Substitutions in a minibinder against a ChuX/HutX family protein

A phenylalanine on one of the target's strands marked this site, lying beneath the first helix of an 86-residue minibinder. The target was a ChuX/HutX family heme-like substrate-binding protein from Betaproteobacteria. All structures and binding changes here were predicted by computation, and none was confirmed by measurement.

Target sequence: MREDAVEQLLRRAAAIEAPIMVFAGNGGMIQIHTGPVRNVQVVGDWLNVLDPDFNLHLRTDLIAEAWVTRKPGDNGVVSSLELFDERGESLATFFGERKPGRPERAEWVKLLGELPPQEKADVA

Starting binder sequence: SEEEEFEELAEVYFEYAAIMLGISKEELEEQGITPKRLKDLSEEEIEKVKKKAKEIQDKKGVAMPNSEGFGLVNLDGNIYIVKPNQ

Predicted starting complex, target first:
């Protein structure tokens, strides 16, 4: 169970001012936010981002699996933190902000590499 | 131009959505992908988008209630890339 990885991700992204992208949804609709993270607060089981331009509320007790993944993309490797519930459905996926035609930012790759060890990093 | 920037950013969002969904871009494209701004949608389509967004926020352990960024939405077998406030 890697629910603490997402808290560390958000707090570290805020500390180094690394903008992120958050994708939440499914094949019917995916909501997307892009930008910096500043105010991270935990209230009970909820991990929250409480910025004027970005609110995120996440039930960390519902996270059954959290994966740091690296997959080929059009402009190099795309690294993410993927969160799944106990039914195997996506709760959210976190990417670093990326400009069109550009590779991932180095600070994002480093941030992901510093997260707590993953249990299933090599499931292919 | 703004149109070129929207199309380039939409391409990034499309690529990353395919990665998130665990399918290839080609498979996602087969569902009919059309970049559109919210202003290009009918009132009926906008209401479907709002309903889907509310269902996602209400049913999952995750909500982004003031997200005014881009989104991907499947409307009757066609996937649109929309910007909710622009």
């Amino acid at each position: 169970m890697r629910e603490d990885a997402v808290e560390q991700l958000l707090r570290r992204a805020a500390a180094i001012e690394a903008p992120i992208m958050v994708f939440a949804g499914n094949g019917g609709m995916i909501q997307i936010h892009t930008g910096p993270v500043r105010n991270v607060q935990v209230v009970g089981d909820w991990l929250n981002v409480l910025d004027p331009d970005f609110n995120l509320h996440l039930r960390t007790d519902l996270i059954a699996e959290a994966w740091v993944t690296r997959k080929p993309g059009d402009n190099g490797v795309v690294s993410s933190l993927e969160l799944f519930d106990e039914r195997g459905e996506s709760l959210a996926t976190f990417f670093g902000e990326r400009k069109p035609g550009r590779p991932e930012r180095a600070e994002w790759v480093k941030l992901l590499g510093e997260l707590p060890p993953q249990e299933k990093a090599d499931v292919a | 131009s703004e149109e070129e920037e929207f199309e380039e950013l939409a391409e990034v969002y499309f690529e990353y959505a395919a990665i998130m969904l665990g399918i290839s871009k080609e498979e996602l494209e087969e569902q009919g992908i059309t970049p559109k701004r919210l202003k290009d949608l009918s009132e009926e389509e906008i209401e479907k988008v709002k309903k889907k967004a509310k269902e996602i926020q209400d049913k999952k352990g995750v909500a982004m209630p003031n997200s005014e960024g881009f989104g991907l939405v499947n409307l009757d077998g066609n996937i649109y890339i929309v910007k909710p406030n622009q």

That phenylalanine, target F23, initially met binder Y16 and M20. The binder's third helix covered target M29, and its first strand paired with the target backbone around H57. Each trial applied several substitutions to the baseline, meaning the best design up to that point.

Trial 1. Per the model, E15D, K25Q, I56T and N74R probably impaired recognition of the target. Shortening binder E15 in the first helix removed its salt bridge to target R98 while leaving a negative charge beside target D74. Binder Q25 gave up the salt bridge to that aspartate, and T56 no longer reached target G25. Any of these losses could have contributed.

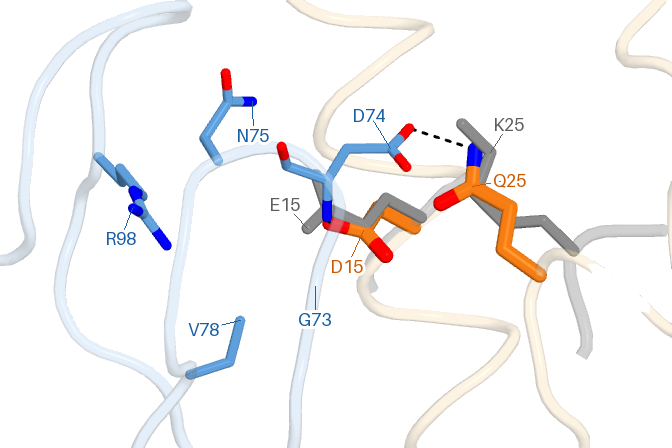
E15D and K25Q, with old side chains gray, new ones orange and target residues, including D74 and R98, blue. The close-ups each come from a single predicted structure, whose polar contacts are dashed; some don't hold up in repeat predictions, and the text doesn't count them.

Trial 2. What E8I, K25E and L72A did to predicted binding, relative to the baseline, was reduce it. Binder I8 still rested on target P100, and loop residue A72 kept its backbone hydrogen bond to target I30. Binder E25 replaced attraction to target D74 with a like-charge pairing, although its effect could not be separated from the others.

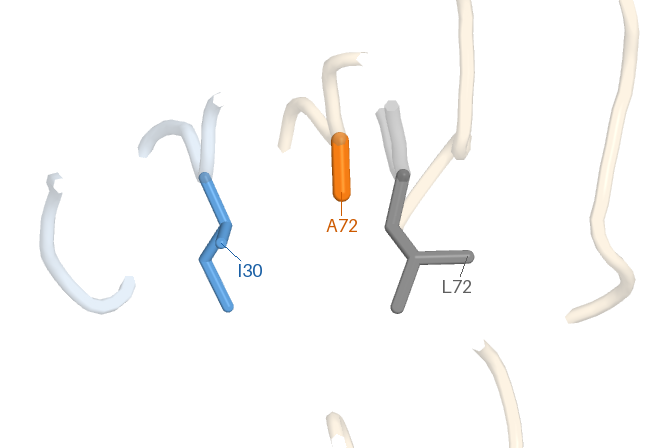
L72A beside target I30.

Trial 3. With K25E, K52Y and P65S, the binder was expected to bind more strongly. In the third helix, Y52 covered target G28 as well as M29. Binder S65 traded proline's packing for a backbone hydrogen bond to target N55, plausibly because serine has the amide hydrogen that proline lacks. The charge reversal beside target D74 was evidently tolerable in this company. All three substitutions entered the baseline.

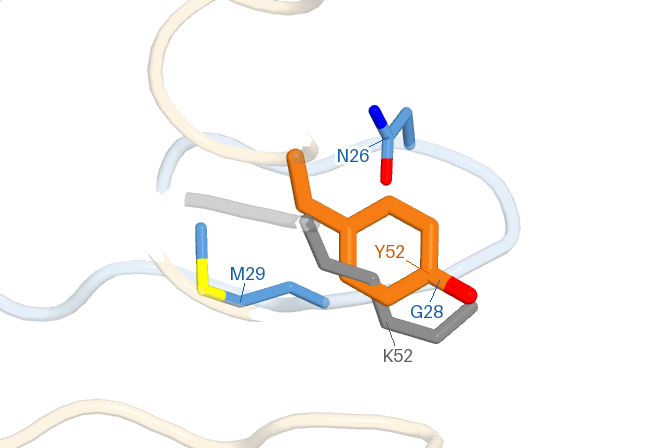
K52Y with target N26, G28 and M29.

Trial 4. The model suggested that V12I, A17V, E55K and V62A greatly impaired recognition. The enlarged first-helix residues added contacts, I12 along target R98 and K99, and V17 against target F23 and I30. In the binder's first strand, however, A62 lost the valine's contact with target A24. That loss, or crowding under the helix, may have outweighed the extra packing.

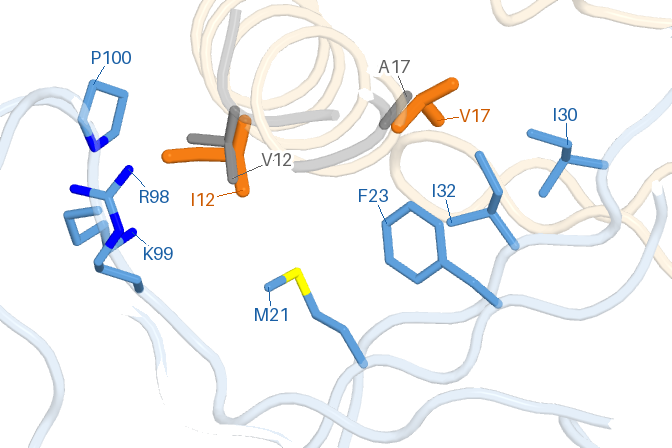
V12I and A17V among target F23, I30, R98, K99 and P100.

Trial 5. The computed effect of V12E, K60Y, V73L and N74D was to reduce binding. Binder E12 lost contact with target P100, a ring that offers a carboxylate little. Y60 exchanged hydrogen bonds to the backbone of target G25 and S90 for one to target N26. The binder loop also loosened, as L73 barely reached target M29 and D74 lost its backbone bond to target G28.

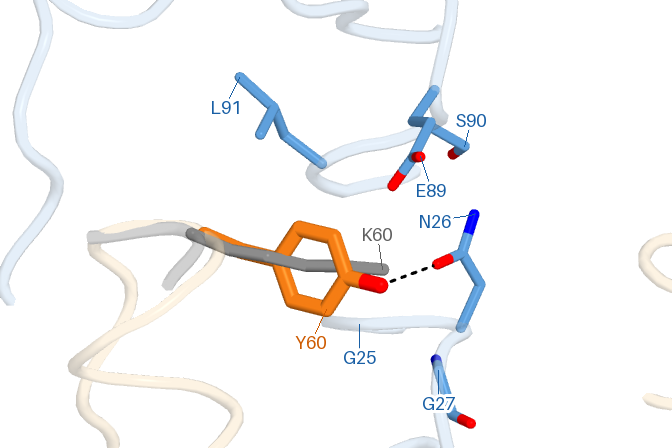
K60Y near target G25, N26, S90 and L91.

Trial 6. Given G61D and G69A, the binder was predicted to bind less strongly. Binder D61 kept the backbone bond to target R59 and added packing on target L91, while A69 lost only a glancing contact with target I32. The contacts did not explain the decline, though either loop position may have needed glycine's backbone freedom.

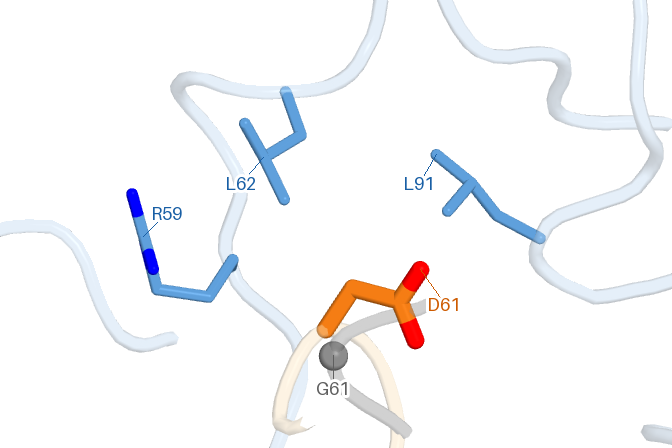
G61D with target R59, L62 and L91.

Trial 7. Per the model, E15Y, Y52T, S65Y and L72R probably damaged recognition severely. No reliable bound arrangement emerged, so the new contacts were unknown. The substitutions removed the acid that paired with target R98 and the ring over target M29, and put a charge where leucine had met target I30 and I32. They also added bulk beside target N55.

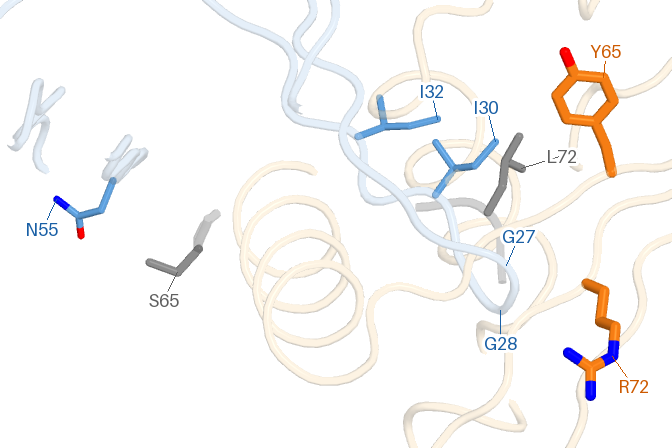
L72R and S65Y laid onto the earlier design's pose, near target I30, I32 and N55.

Trial 8. What I19L, Y52L, G61D and L75I did to modelled binding was reduce it sharply. Binder L19 preserved the contacts with target K71 and V78, but L52 lost the tyrosine's coverage of target G28 and M29. Binder D61 now sat close to target D85, suggesting repulsion. Both variants containing G61D had fared poorly, though neither isolated it.

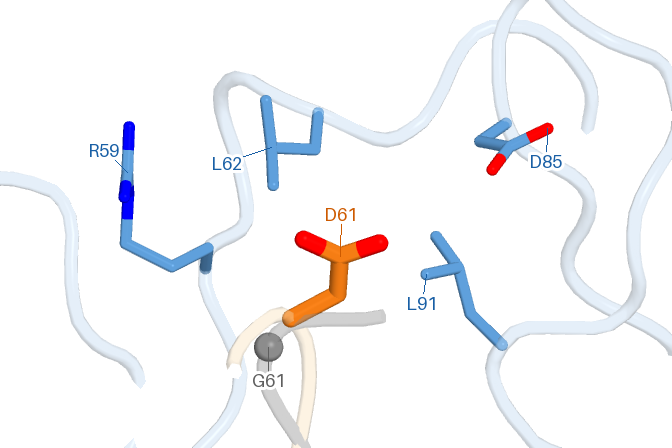
G61D with target R59, L62, D85 and L91.

Trial 9. Edited by Y13L, M20Y, E68P and N78Y, the binder was expected to bind more strongly. L13 gave up a hydrogen bond to target T34 but settled against target F23. Y20 retained methionine's contacts with target F23, I30 and T93 and added a hydrogen bond to the backbone of target G25, a good match for a ring with a polar tip. Neither loop substitution touched the target consistently. All four were carried into the baseline.

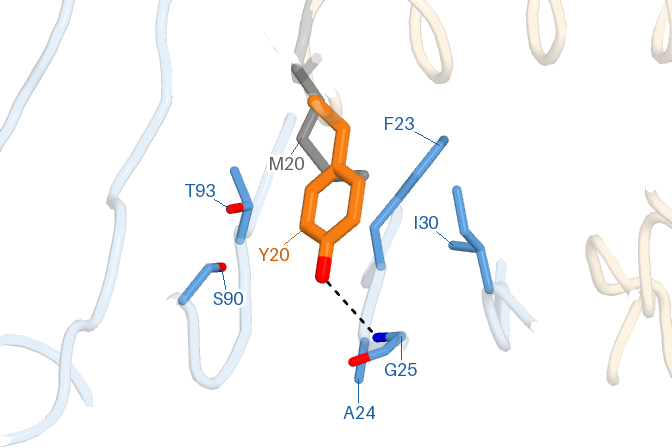
M20Y among target F23, G25, I30 and T93.

Trial 10. According to the model, Y20W, E55Q and I56N greatly impaired recognition. Binder W20 reached target F95 and hydrogen-bonded to target T93, but lost the bond to target G25. N56 touched only target N26, where isoleucine had also covered G25, M29 and Q31. The larger ring may have fitted poorly, or simply failed to offset the lost third-helix packing.

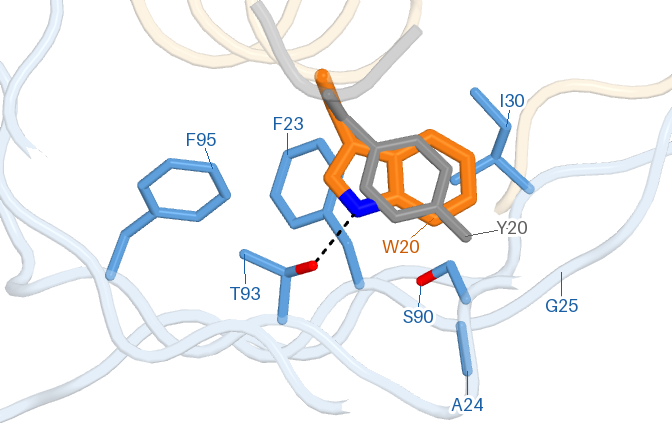
Y20W among target F23, G25, T93 and F95.

Trial 11. The predicted effect of A53W, A63L, F70Y and L72I was weaker binding. Locally, W53 gained packing on target M29 and Q31, Y70 gained a backbone bond to target I32, and the other two kept their contacts. Binder K60, however, left target L91 and ceded its hydrogen bonds to neighbouring K59, hinting that the added bulk had shifted the third helix.

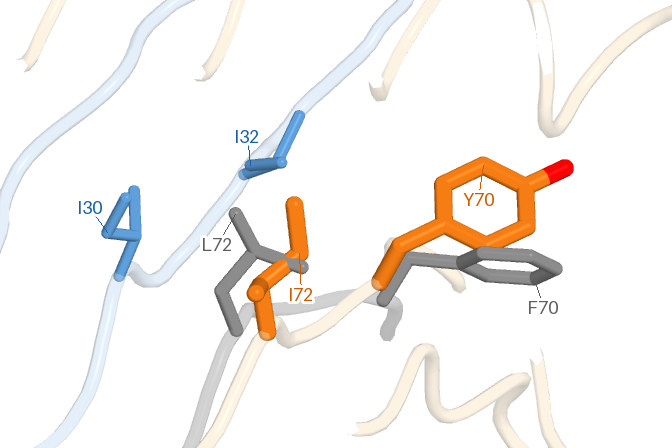
L72I and F70Y beside target I30 and I32.

Trial 12. With V12N, K60R, S65D and P84V, the binder was predicted to bind far less strongly. N12 and D65 formed new hydrogen bonds to target R98 and H57, respectively. R60 lost lysine's bonds to target G25 and S90 despite carrying the same charge, and V84 left target H33. The new polar contacts may not have repaid the cost of shedding water.

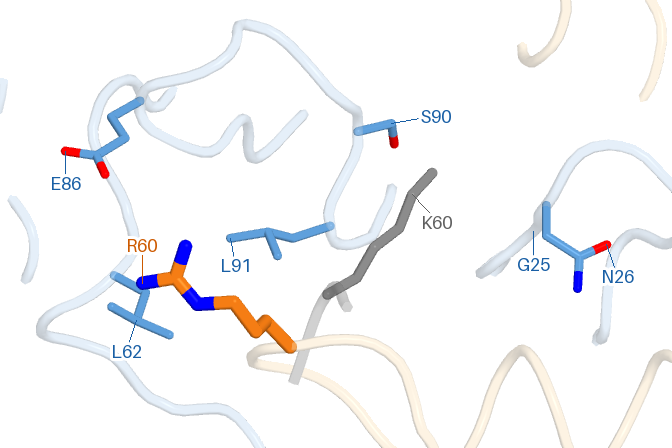
K60R near target G25, L62, S90 and L91.

Trial 13. Per the model, Y16V, S65H, N66Y and P84Y probably impaired recognition. Binder Y16 had spanned target M21, F23, V78, F95 and R98, hydrogen-bonding to the arginine. Valine reached neither V78 nor R98. Binder H65 kept its backbone pairing and Y66 gained contacts with target I32, H33 and F54, so the missing ring at position 16 was a plausible cause.

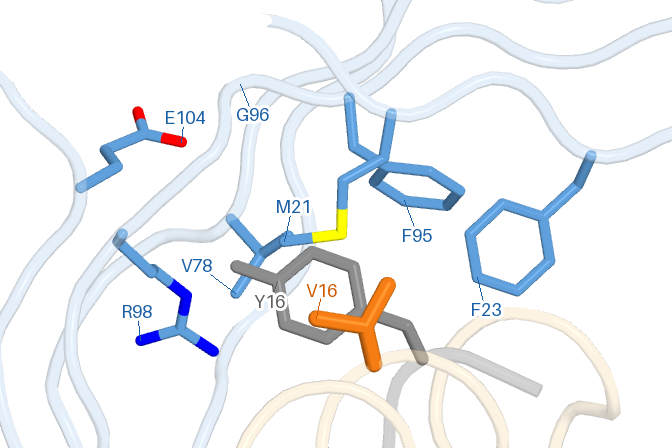
Y16V among target M21, F23, V78, F95 and R98.

Trial 14. What E55S, M64F and G71M did to computed binding was cut it substantially. In the first strand, F64 kept methionine's partners and added target H33, while loop residue M71 lay against target M29 and Q31. Meanwhile binder K60 lost target G25, S90 and L91. Two larger side chains near target Q31 may have disturbed the neighbouring fit.

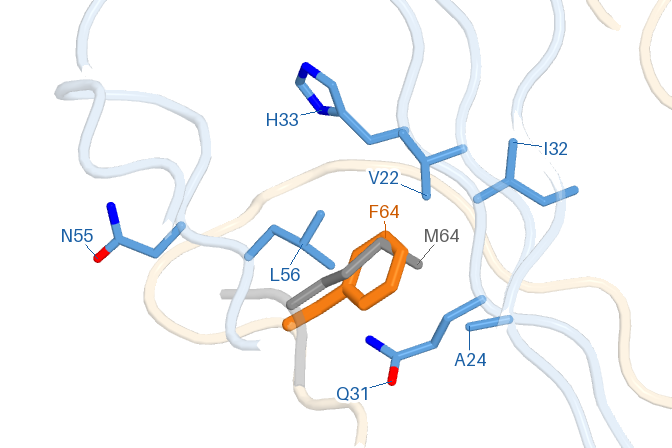
M64F among target V22, A24, Q31, H33 and L56.

Trial 15. Carrying A53T, E55K, I56F and Y80F, the binder was expected to bind less strongly. F56 added target A24 to isoleucine's contacts, and the other three positions had little or no contact before or after. Binder K59 took over the bond to target G25 from K60, but the contacts offered no clear explanation.

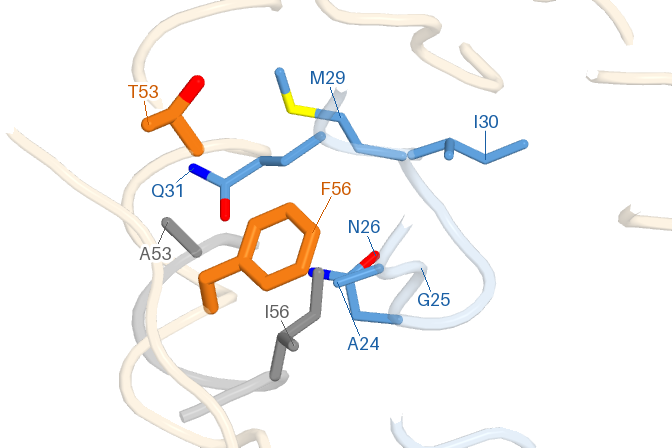
I56F and A53T near target A24, G25, N26, M29 and Q31.

Trial 16. The model indicated that L9E, A17N and L21E severely impaired recognition. It could not place this variant with confidence. In the baseline, binder L21 had rested on target I30, while L9 and A17 only grazed target T34 and F23. Making all three polar may have spoiled the first helix's nonpolar face or destabilized the binder's own fold.

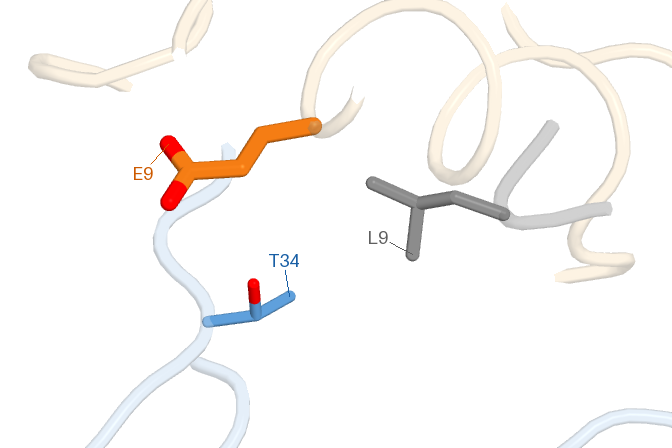
L9E laid onto the earlier design's pose, beside target T34.

Trial 17. The modelled effect of E55Q and P84L was to reduce binding. Q55 stayed at the fringe of target N26, whereas L84 met target M29 in place of H33. Binder I56 lost target Q31, and K60 lost its bonds to target G25 and S90. Removing the proline may have rearranged the binder's tail at their expense.

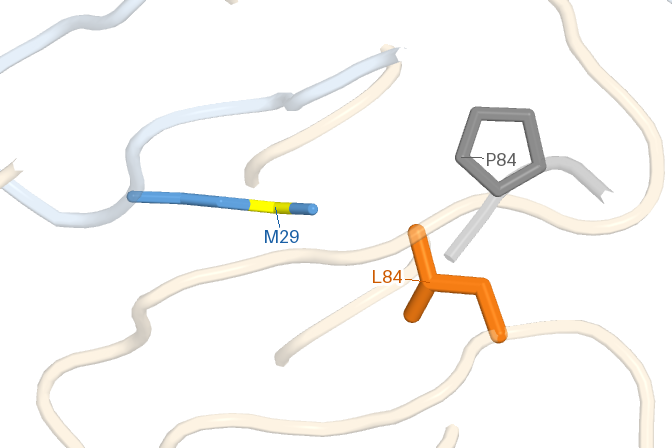
P84L beside target M29, with the old binder laid onto the new pose.

Trial 18. With I33F and K60Y, the binder was predicted to bind more strongly. Y60 replaced lysine's hydrogen bonds with packing against target E89 and kept L91, while binder G69 and F70 gained target H57 and W46, respectively. F33 made no lasting target contact but could have acted through the fold. K60Y had also appeared in trial 5 with a different fit, so its value may have depended on context. Both substitutions were kept.

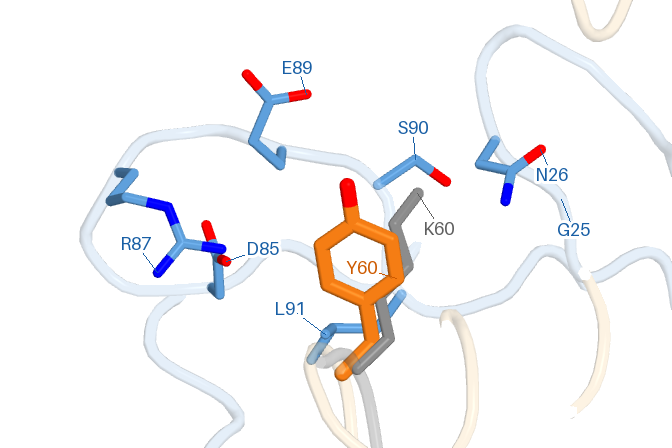
K60Y near target R87, E89, S90 and L91.

The trial 18 design was the best overall, with a confidently modelled interface and far better predicted binding than the start. It combined Y13L, M20Y, K25E, I33F, K52Y, K60Y, P65S, E68P and N78Y.

Final binder sequence: SEEEEFEELAEVLFEYAAIYLGISEEELEEQGFTPKRLKDLSEEEIEKVKKYAKEIQDKYGVAMSNSPGFGLVNLDGYIYIVKPNQ

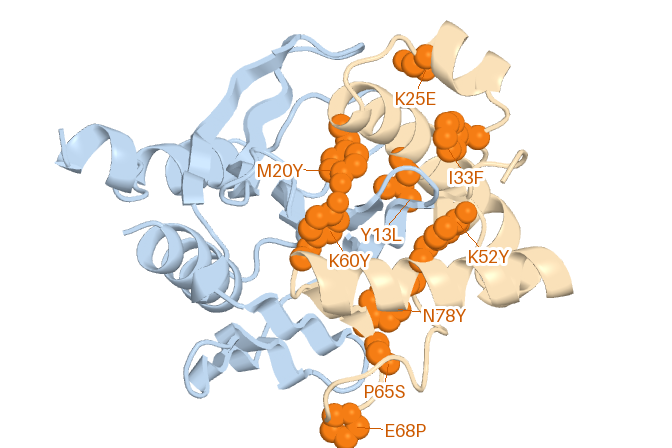
The final complex, with the target pale blue, the binder pale orange and side chains that differ from the start as orange spheres.

The predictions favored a largely nonpolar first-helix face over target F23 and I30, built from binder L13, Y16, Y20 and L21. Tyrosine suited positions 16 and 20, where it both packed and hydrogen-bonded. Alongside these, binder V12 met target P100 and E15 paired with target R98. In the third helix, the preferred set was an aromatic Y52 over target G28 and M29, an aliphatic I56 near target G25, and Y60 against target E89 and L91.

Backbone pairing carried much of the remaining modelled interface. Binder G61, A63 and S65 bonded to target R59, H57 and N55, with V62 and the flexible M64 supplying nonpolar packing. In the final pose, binder I79, I81 and K83 paired with target I32, I30 and G28, taking over an edge first held by binder L72 and N74, while Y78 lay on target H33 and F54 and Y80 on target M29 and Q31.

The predictions disfavored variants that made the first helix's nonpolar face polar, shrank binder positions 16, 52 or 62, replaced I56 or the loop glycines, or added bulk at 53 or 64. Extra contacts often accompanied weaker predicted binding. Because every substitution came with others, these preferences applied to combinations and remained inferences for any single position.